# Mutating a minibinder against ribonuclease M5

The target is ribonuclease M5 from Erysipelotrichaceae.

Target sequence: MDRIYEIIVVEGRHDTQQLKKYFDCETIETGGSSIDDKVIEQIRYAASTRGVIVFTDPDTPGNQIRHIINQHVPNCKNAFVEKRNARTEKKVGIEHADKDTLWNALQNLVTITNEPKGSLTMSDLFELGLSGKSDSAEIRRKVGEYYHVGDGNAKTMLSRLNCIAITKEELREAIDK

Starting binder sequence: MTFTAEEMREIMDALLEAYYRAFERYDKVDPGSERGIRLEDRMVALLKAYNALQEELKAYEEANQ

The predicted pose of the binder on its target:
């Protein structure tokens, strides 16, 4: 499965699920056009480091999201799935697109990387208190802020930390400081 | 004959404005019609130009750090 270096900003979880079906990628979900300031800052940091592609449907909600992000975050690239490539009765959008359709929209904007991902496991996160404790959510929030990967559940945190290749030792040191 | 960072940002803003204006017309037509296809091609071309300038702006900013 091809691994995409850049961070892809999408509207919601169904878009993420469809992208991850075909690509090893990380996304930031806006959850609609009422985008939290914390999500804007996450996108801003991603844009300054790995690069961001705003990838929303060419419809009113998707273009509202596109507009808001590009107003607040410099250095984003922009793409959409072309509707003319889907001549079925089903609705067209990222969540319904096949691999070739997604790739056609993204191929000139993304970098395919072979760099190894980090090797953190859920057991490592449990050992370090990022799951399984009453204060695990607070620890995850602080870790997410420190590494600029946003807030999330333990599985989301694991994926994002491995995407930027944080080692167990580095993570332990960050938590102890 | 190169653009400054501020000039590139102004052009990029204009490209996005044109994209949204094309979308307003696109939203009112059948995507599969001749007009829908032309408007979608325009939207694609505008974002392609935007993305190219974004890449130039990033390179400019990295060179000046």
């Amino acid at each position: 499965m091809d691994r995409i270096y850049e961070i892809i900003v999408v509207e919601g979880r169904h878009d993420t699920q469809q992208l991850k079906k075909y690509f090893d990628c990380e996304t930031i979900e806006t959850g609609g056009s009422s985008i939290d300031d914390k999500v804007i800052e996450q996108i801003r940091y991603a844009a300054s480091t790995r690069g961001v592609i705003v990838f929303t449907d060419p419809d009113t909600p998707g273009n509202q999201i596109r507009h808001i992000i590009n107003q607040h975050v410099p250095n984003c690239k922009n793409a959409f799935v072309e509707k003319r490539n889907a001549r079925t009765e089903k609705k067209v959008g990222i969540e319904h697109a096949d691999k070739d359709t997604l790739w056609n929209a993204l191929q000139n904007l993304v970098t395919i990387t072979n760099e190894p991902k980090g090797s953190l496991t859920m057991s490592d996160l449990f050992e370090l208190g990022l799951s399984g404790k009453s204060d695990s959510a607070e620890i995850r929030r602080k870790v997410g802020e420190y590494y600029h990967v946003g807030d999330g559940n333990a599985k989301t945190m694991l994926s994002r930390l491995n995407c930027i290749a944080i080692t167990k030792e580095e993570l332990r040191e960050a938590i102890d400081k | 004959m190169t653009f400054t960072a501020e000039e590139m940002r102004e052009i990029m803003d204009a490209l996005l404005e044109a994209y949204y204006r094309a979308f307003e017309r696109y939203d009112k037509v059948d995507p599969g019609s001749e007009r829908g296809i032309r408007l979608e091609d325009r939207m694609v071309a505008l974002l392609k130009a935007y993305n190219a300038l974004q890449e130039e702006l990033k390179a400019y900013e990295e060179a000046n750090q």

All structures and binding effects here are inferred by computation, not observed in experiments.

## Trial 1: E24→D, Y50→E, E55→A

If the starting binder, our first parent, takes E24→D in helix 1 and Y50→E and E55→A in helix 2, its complex is predicted to form far less readily. No reliable binding pose emerges. In the parent, E24 makes no lasting contact, Y50 grazes target N70, C76 and N78, and E55 forms a salt bridge with target K77. Alanine cannot keep that bridge, but the three effects cannot be separated.

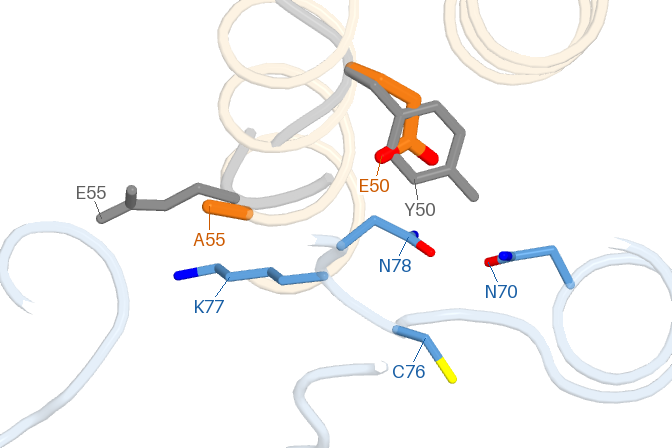
Y50→E and E55→A overlaid on the parent's pose, with old side chains gray, new ones orange and target N70, C76, K77 and N78 blue. Each close-up shows one of several predicted models, with close polar atoms joined by dashes; only those that persist from model to model count as bonds in the text.

## Trial 2: Y26→L

For this binder, Y26→L in helix 1 greatly hinders predicted binding. Tyrosine brushes target P58 and K83, while leucine reaches only K83. Binder Y19 and Y20 also lose their packing on target N63 and R66, respectively, so the large ring may help seat the helix.

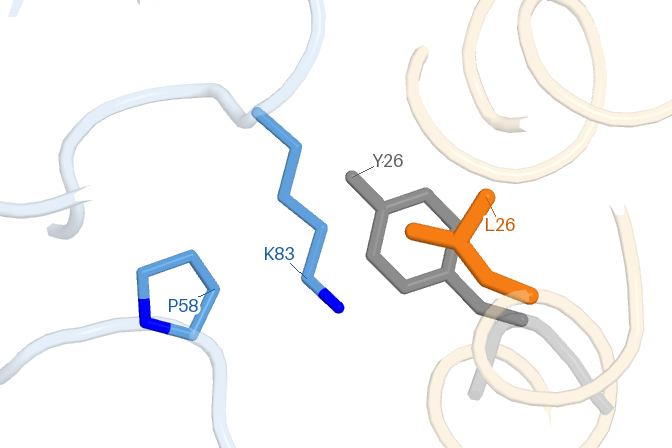
Y26→L with target P58 and K83.

## Trial 3: E55→D

Predicted binding after E55→D in helix 2 is better than the parent's. Both acids form a salt bridge with target K77, so that contact alone does not explain the gain. The shorter aspartate may hold the charge pair with less flexibility. This variant becomes the parent.

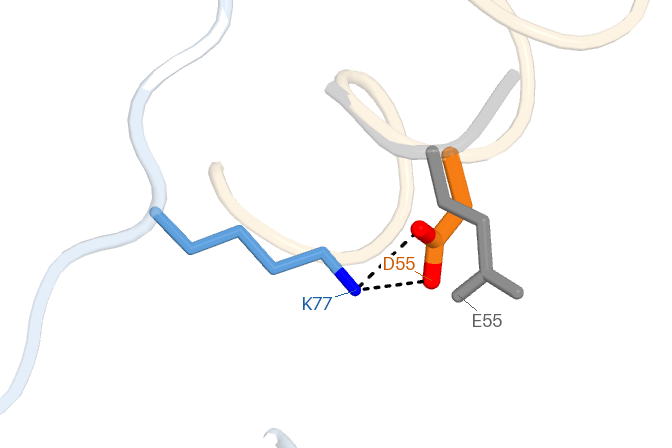
E55→D with target K77.

## Trial 4: L16→F, Y50→R, N51→H

With L16→F in helix 1 and Y50→R and N51→H in helix 2, the complex is expected to form much less readily. F16 keeps leucine's contact with target N70 and adds P74. Position 50 trades the hydrogen bond it makes to target N70 in this parent for one to the P74 backbone. H51 retains the bond to the target's N78 backbone but loses L109.

Binder Y19 also loses its hydrogen bond and packing with target N63, and Y20 its packing on R66. The new contacts may come at the cost of shifting helix 1.

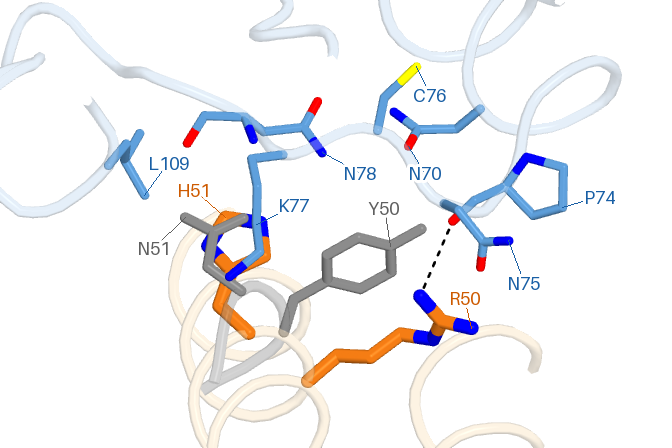
N51→H and Y50→R with target N70, P74, K77, N78 and L109.

## Trial 5: L47→N

L47→N in helix 2 severely hinders modelled binding, leaving no dependable pose. Leucine lies against target N78 and F80. A small polar amide is probably a poor replacement for its hydrophobic surface beside the F80 ring.

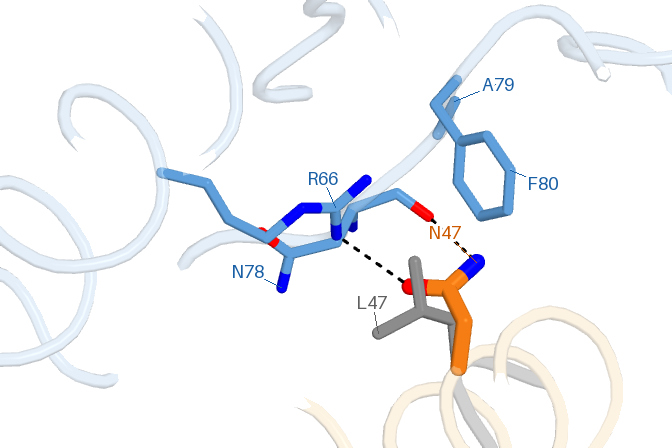
L47→N with target R66, N78, A79 and F80.

## Trial 6: Y26→W

After Y26→W in helix 1, predicted binding is about on par with the parent's. Tyrosine now rests on target K83, and tryptophan reaches both K83 and P58. Given the leucine result, a large aromatic ring seems to suit this position, with little gained by enlarging it. The parent keeps Y26.

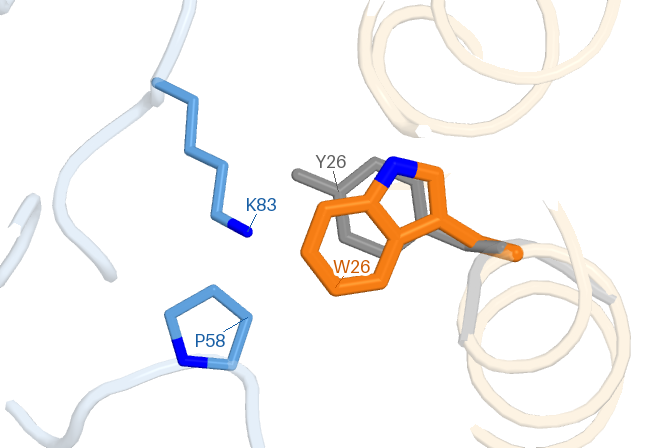
Y26→W with target P58 and K83.

## Trial 7: D41→Y

If the binder undergoes D41→Y in helix 2, the complex is predicted to form far less readily. Aspartate forms a salt bridge with target R84, although it also sits near the like charge of E82. Tyrosine makes no stable target contact, so it seems to give up the charge pair for nothing in return.

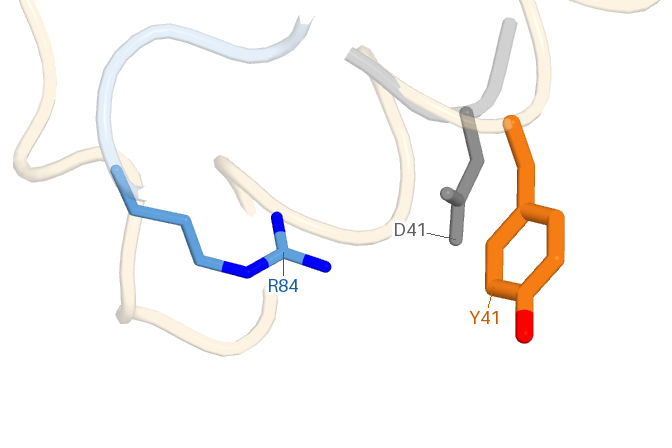
D41→Y with target R84.

## Trial 8: L16→H

L16→H in helix 1 strongly hinders computed binding. Both side chains pack against target N70, so the contacts leave the drop unexplained. Leucine's nonpolar shape and helical preference may matter more than simply reaching N70.

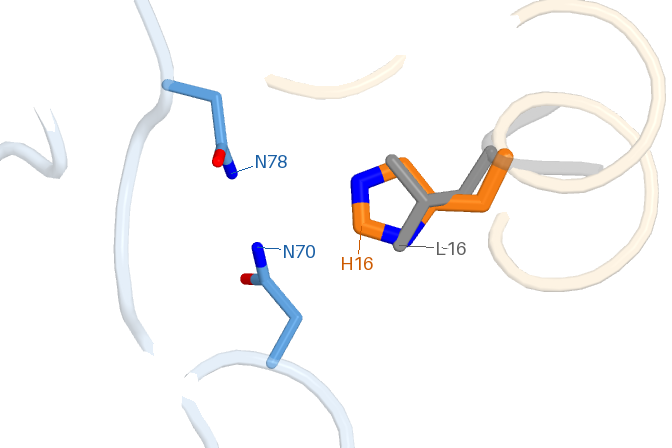
L16→H with target N70 and N78.

## Trial 9: Y19→E

Predicted binding after Y19→E in helix 1 is far worse than the parent's, and no convincing pose remains. Tyrosine hydrogen-bonds to target N63 and packs against N63, R66 and F80. Glutamate could in principle pair with R66, but apparently cannot replace a ring that spans three residues.

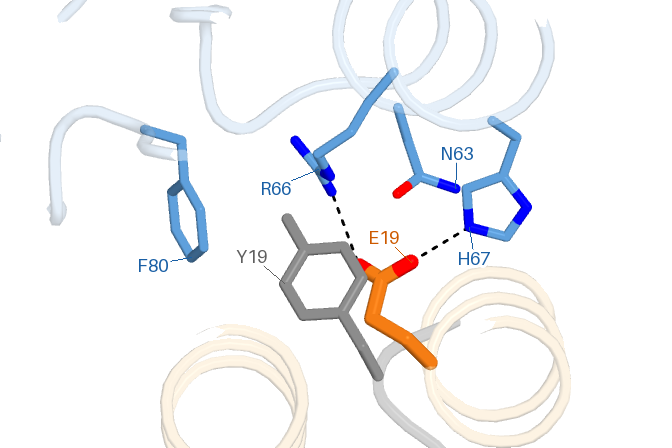
Y19→E with target N63, R66, H67 and F80.

## Trial 10: Y20→R

With Y20→R in helix 1, the complex is expected to form much less readily. Tyrosine covers target N63, R66 and H67 and hydrogen-bonds to the H67 backbone. Arginine only skims H67. Lost ring packing and a positive charge near target R66 are both plausible causes.

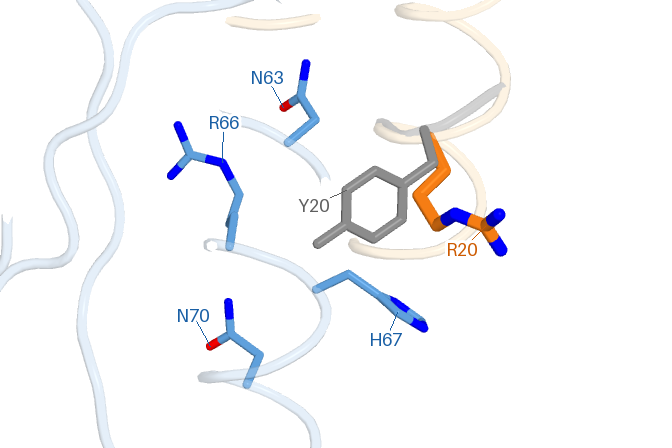
Y20→R with target N63, R66, H67 and N70.

## Trial 11: F23→Y, N51→T, Q54→L

Together, F23→Y in helix 1 and N51→T and Q54→L in helix 2 greatly hinder predicted binding. The model finds no trustworthy pose. In the parent, F23 packs on target P58, D59, T60 and N63. N51 lies against target K77 and L109 and hydrogen-bonds to the N78 backbone, while Q54 lies against N75 and K77 and bonds to the C76 backbone. Several contacts change at once, so no single mutation can be blamed.

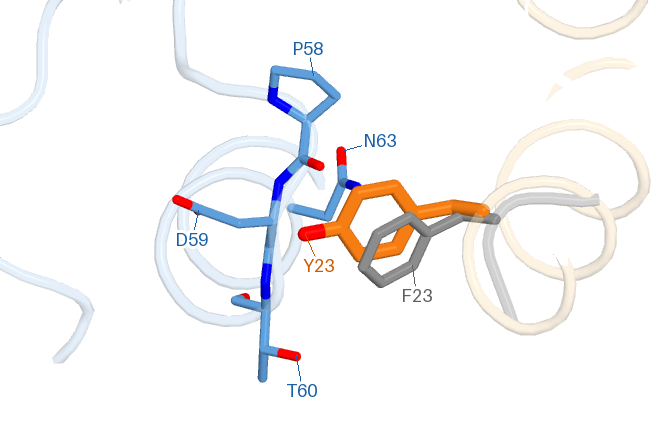
F23→Y overlaid on the parent's pose, with target P58, D59, T60 and N63.

## Trial 12: L16→G

Modelled binding after L16→G in helix 1 falls far below the parent's, with no reliable pose. Glycine removes the side chain that rests on target N70 and tends to destabilize helices. As with histidine, the loss of a nonpolar, helix-favoring residue may be the cause.

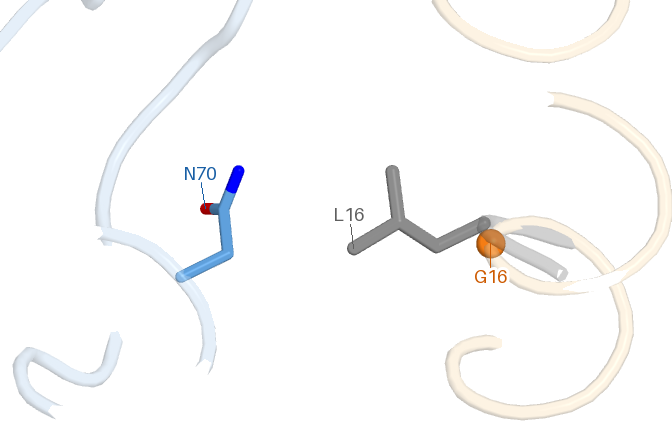
L16→G with target N70.

## Trial 13: F23→Y

If the binder takes F23→Y alone in helix 1, the complex is predicted to form less readily. Tyrosine keeps the packing on target P58, D59 and T60 and adds hydrogen bonds to T60 and its backbone, but loses N63. Those bonds may not repay the cost of taking a hydroxyl out of water and moving the ring. The drop is milder than in trial 11, suggesting that the mutations at 51 and 54 contribute there.

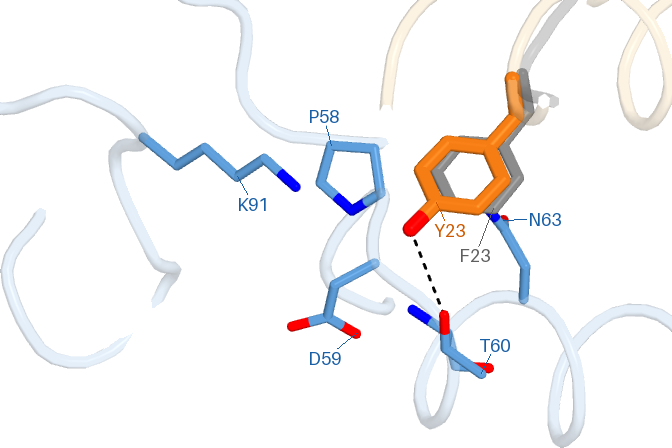
F23→Y with target P58, D59, T60 and N63.

## Trial 14: E40→A

E40→A in helix 2 hinders predicted binding. Glutamate packs on target F80 and E82, hydrogen-bonds to the K83 backbone and forms a salt bridge with R84. Alanine merely grazes F80. Removing the like charge beside target E82 apparently does not make up for leaving this site so empty.

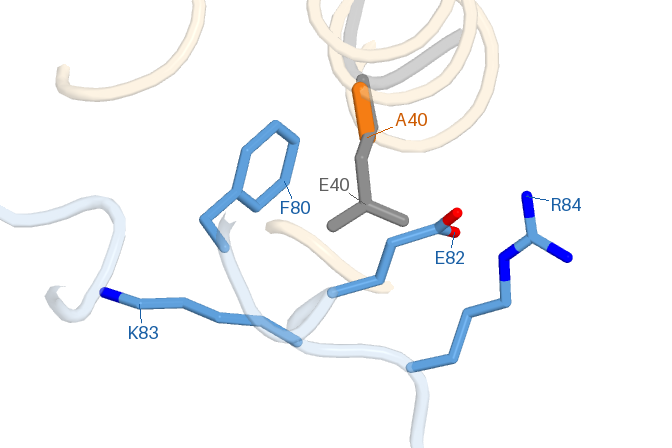
E40→A with target F80, E82, K83 and R84.

## Trial 15: M43→V, N51→Y, Q54→M

After M43→V, N51→Y and Q54→M in helix 2, computed binding is much worse than the parent's. No credible pose is found. Valine is shorter than the methionine that reaches target F80, and the other two mutations replace amides bonded to the target backbone at N78 and C76. Any of these could contribute.

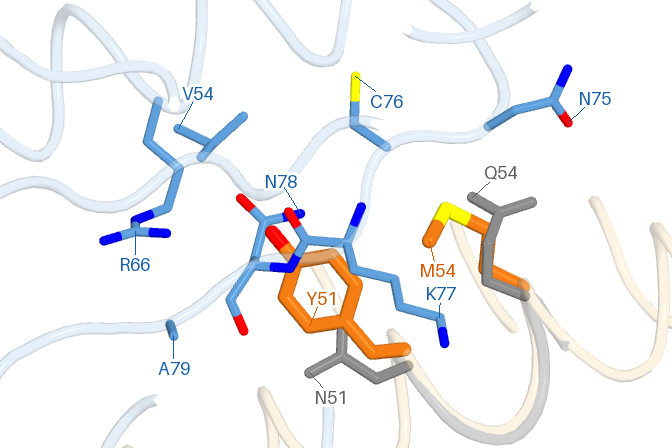
N51→Y and Q54→M overlaid on the parent's pose, with target N75, C76, K77 and N78.

## Trial 16: M43→D, N51→S, Q54→F

With M43→D, N51→S and Q54→F in helix 2, the complex is expected to form far less readily. The pose is again uncertain. Aspartate puts a charge where methionine meets target F80, serine may be too short to reach the N78 backbone, and phenylalanine cannot hydrogen-bond to C76 as glutamine does. Their individual effects are unknown.

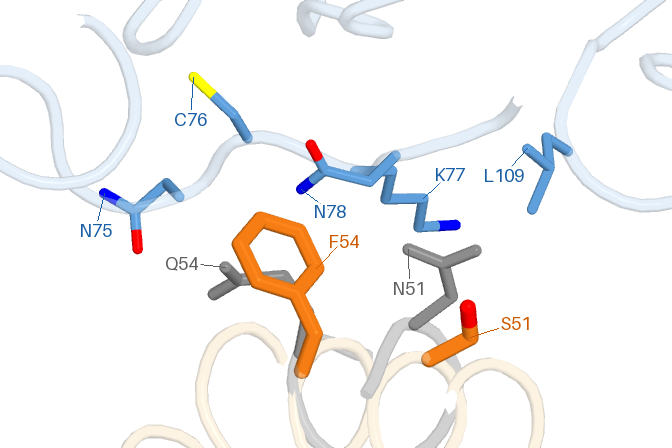
Q54→F and N51→S overlaid on the parent's pose, with target N75, C76, K77, N78 and L109.

## Trial 17: D27→H, V44→Y, L47→Q

D27→H in helix 1, combined with V44→Y and L47→Q in helix 2, severely hinders predicted binding and yields no dependable pose. In the parent, D27 brushes target T60, V44 packs on F80 and E82, and L47 on N78 and F80. A polar amide at 47 echoes trial 5, though a bulky tyrosine at 44 could also crowd the interface.

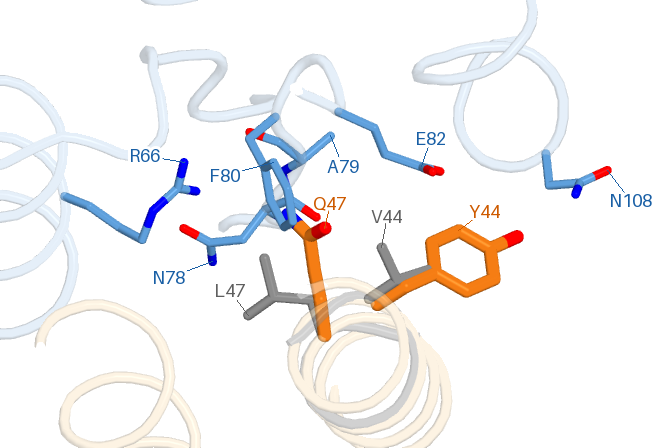
L47→Q and V44→Y overlaid on the parent's pose, with target N78, A79, F80 and E82.

## Trial 18: E40→F, V44→A, Q54→F

Predicted binding after E40→F, V44→A and Q54→F in helix 2 is better than the parent's. F40 gives up glutamate's salt bridge and hydrogen bond, but removes the like charge near target E82 and packs against P58, F80, E82, K83 and V92. A44 only brushes target F80 and E82, where valine packed, perhaps making room for the ring. F54 loses the backbone hydrogen bond and lies across target N75, C76 and K77.

Elsewhere, binder Y26 gains a hydrogen bond to target K83 and I37 packs on A86, while Y20 loses its packing on N63 and D41 its bridge to R84. That bridge is thus dispensable here, and its loss may not fully explain trial 7. Broader nonpolar packing plausibly drives the gain, but no mutation earns the credit alone. All three are kept.

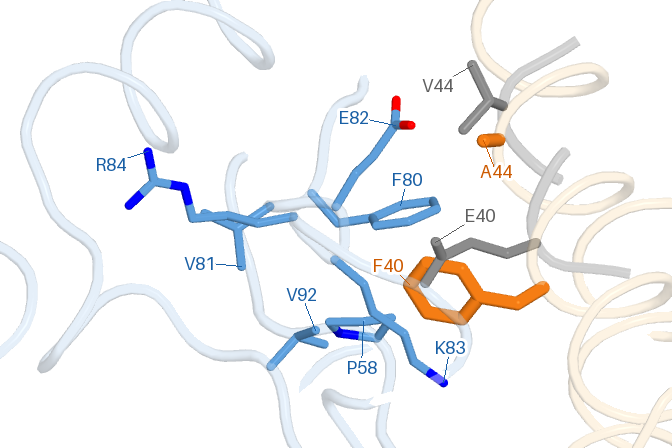
E40→F and V44→A with target P58, F80, E82, K83, R84 and V92.

## The final design

The best design carries E40→F, V44→A, Q54→F and E55→D. It is predicted to bind better than the starting binder, with a confidently modelled interface.

Final binder sequence: MTFTAEEMREIMDALLEAYYRAFERYDKVDPGSERGIRLFDRMAALLKAYNALFDELKAYEEANQ

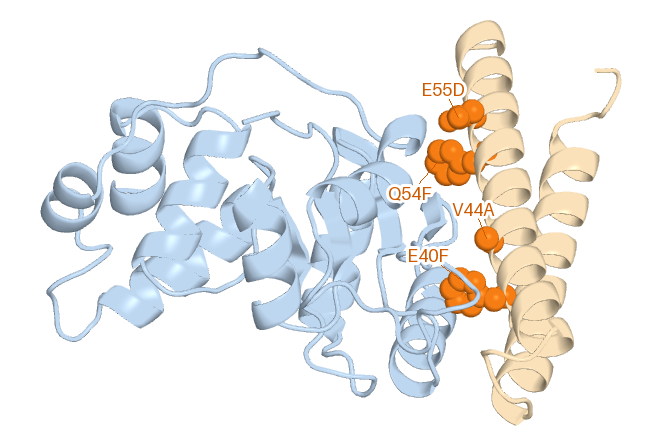
The final complex, with the target pale blue, the binder pale orange and side chains that differ from the start as orange spheres.

## What this target wants

On binder helix 1, the predictions favor leucine at 16 against target N70 and aromatic rings along the target's T60–H67 surface: tyrosine at 19 and 20, and phenylalanine over tyrosine at 23. Position 26 suits tyrosine or tryptophan near target K83.

On helix 2, they favor nonpolar side chains around target F80, supplied by binder F40, M43 and L47. The rings at 40 and 54 are supported only as a set with alanine at 44. Aspartate at 55 is the preferred partner for target K77. Binder N51, bonded to the target's N78 backbone, seems worth keeping, although it is only ever mutated alongside other residues.

The predictions disfavor charged replacements for binder Y19 and Y20, polar residues at 47, histidine or glycine at 16, leucine at 26, alanine at 40 and tyrosine at 41. Overall, they reward well-fitted packing more consistently than added hydrogen bonds.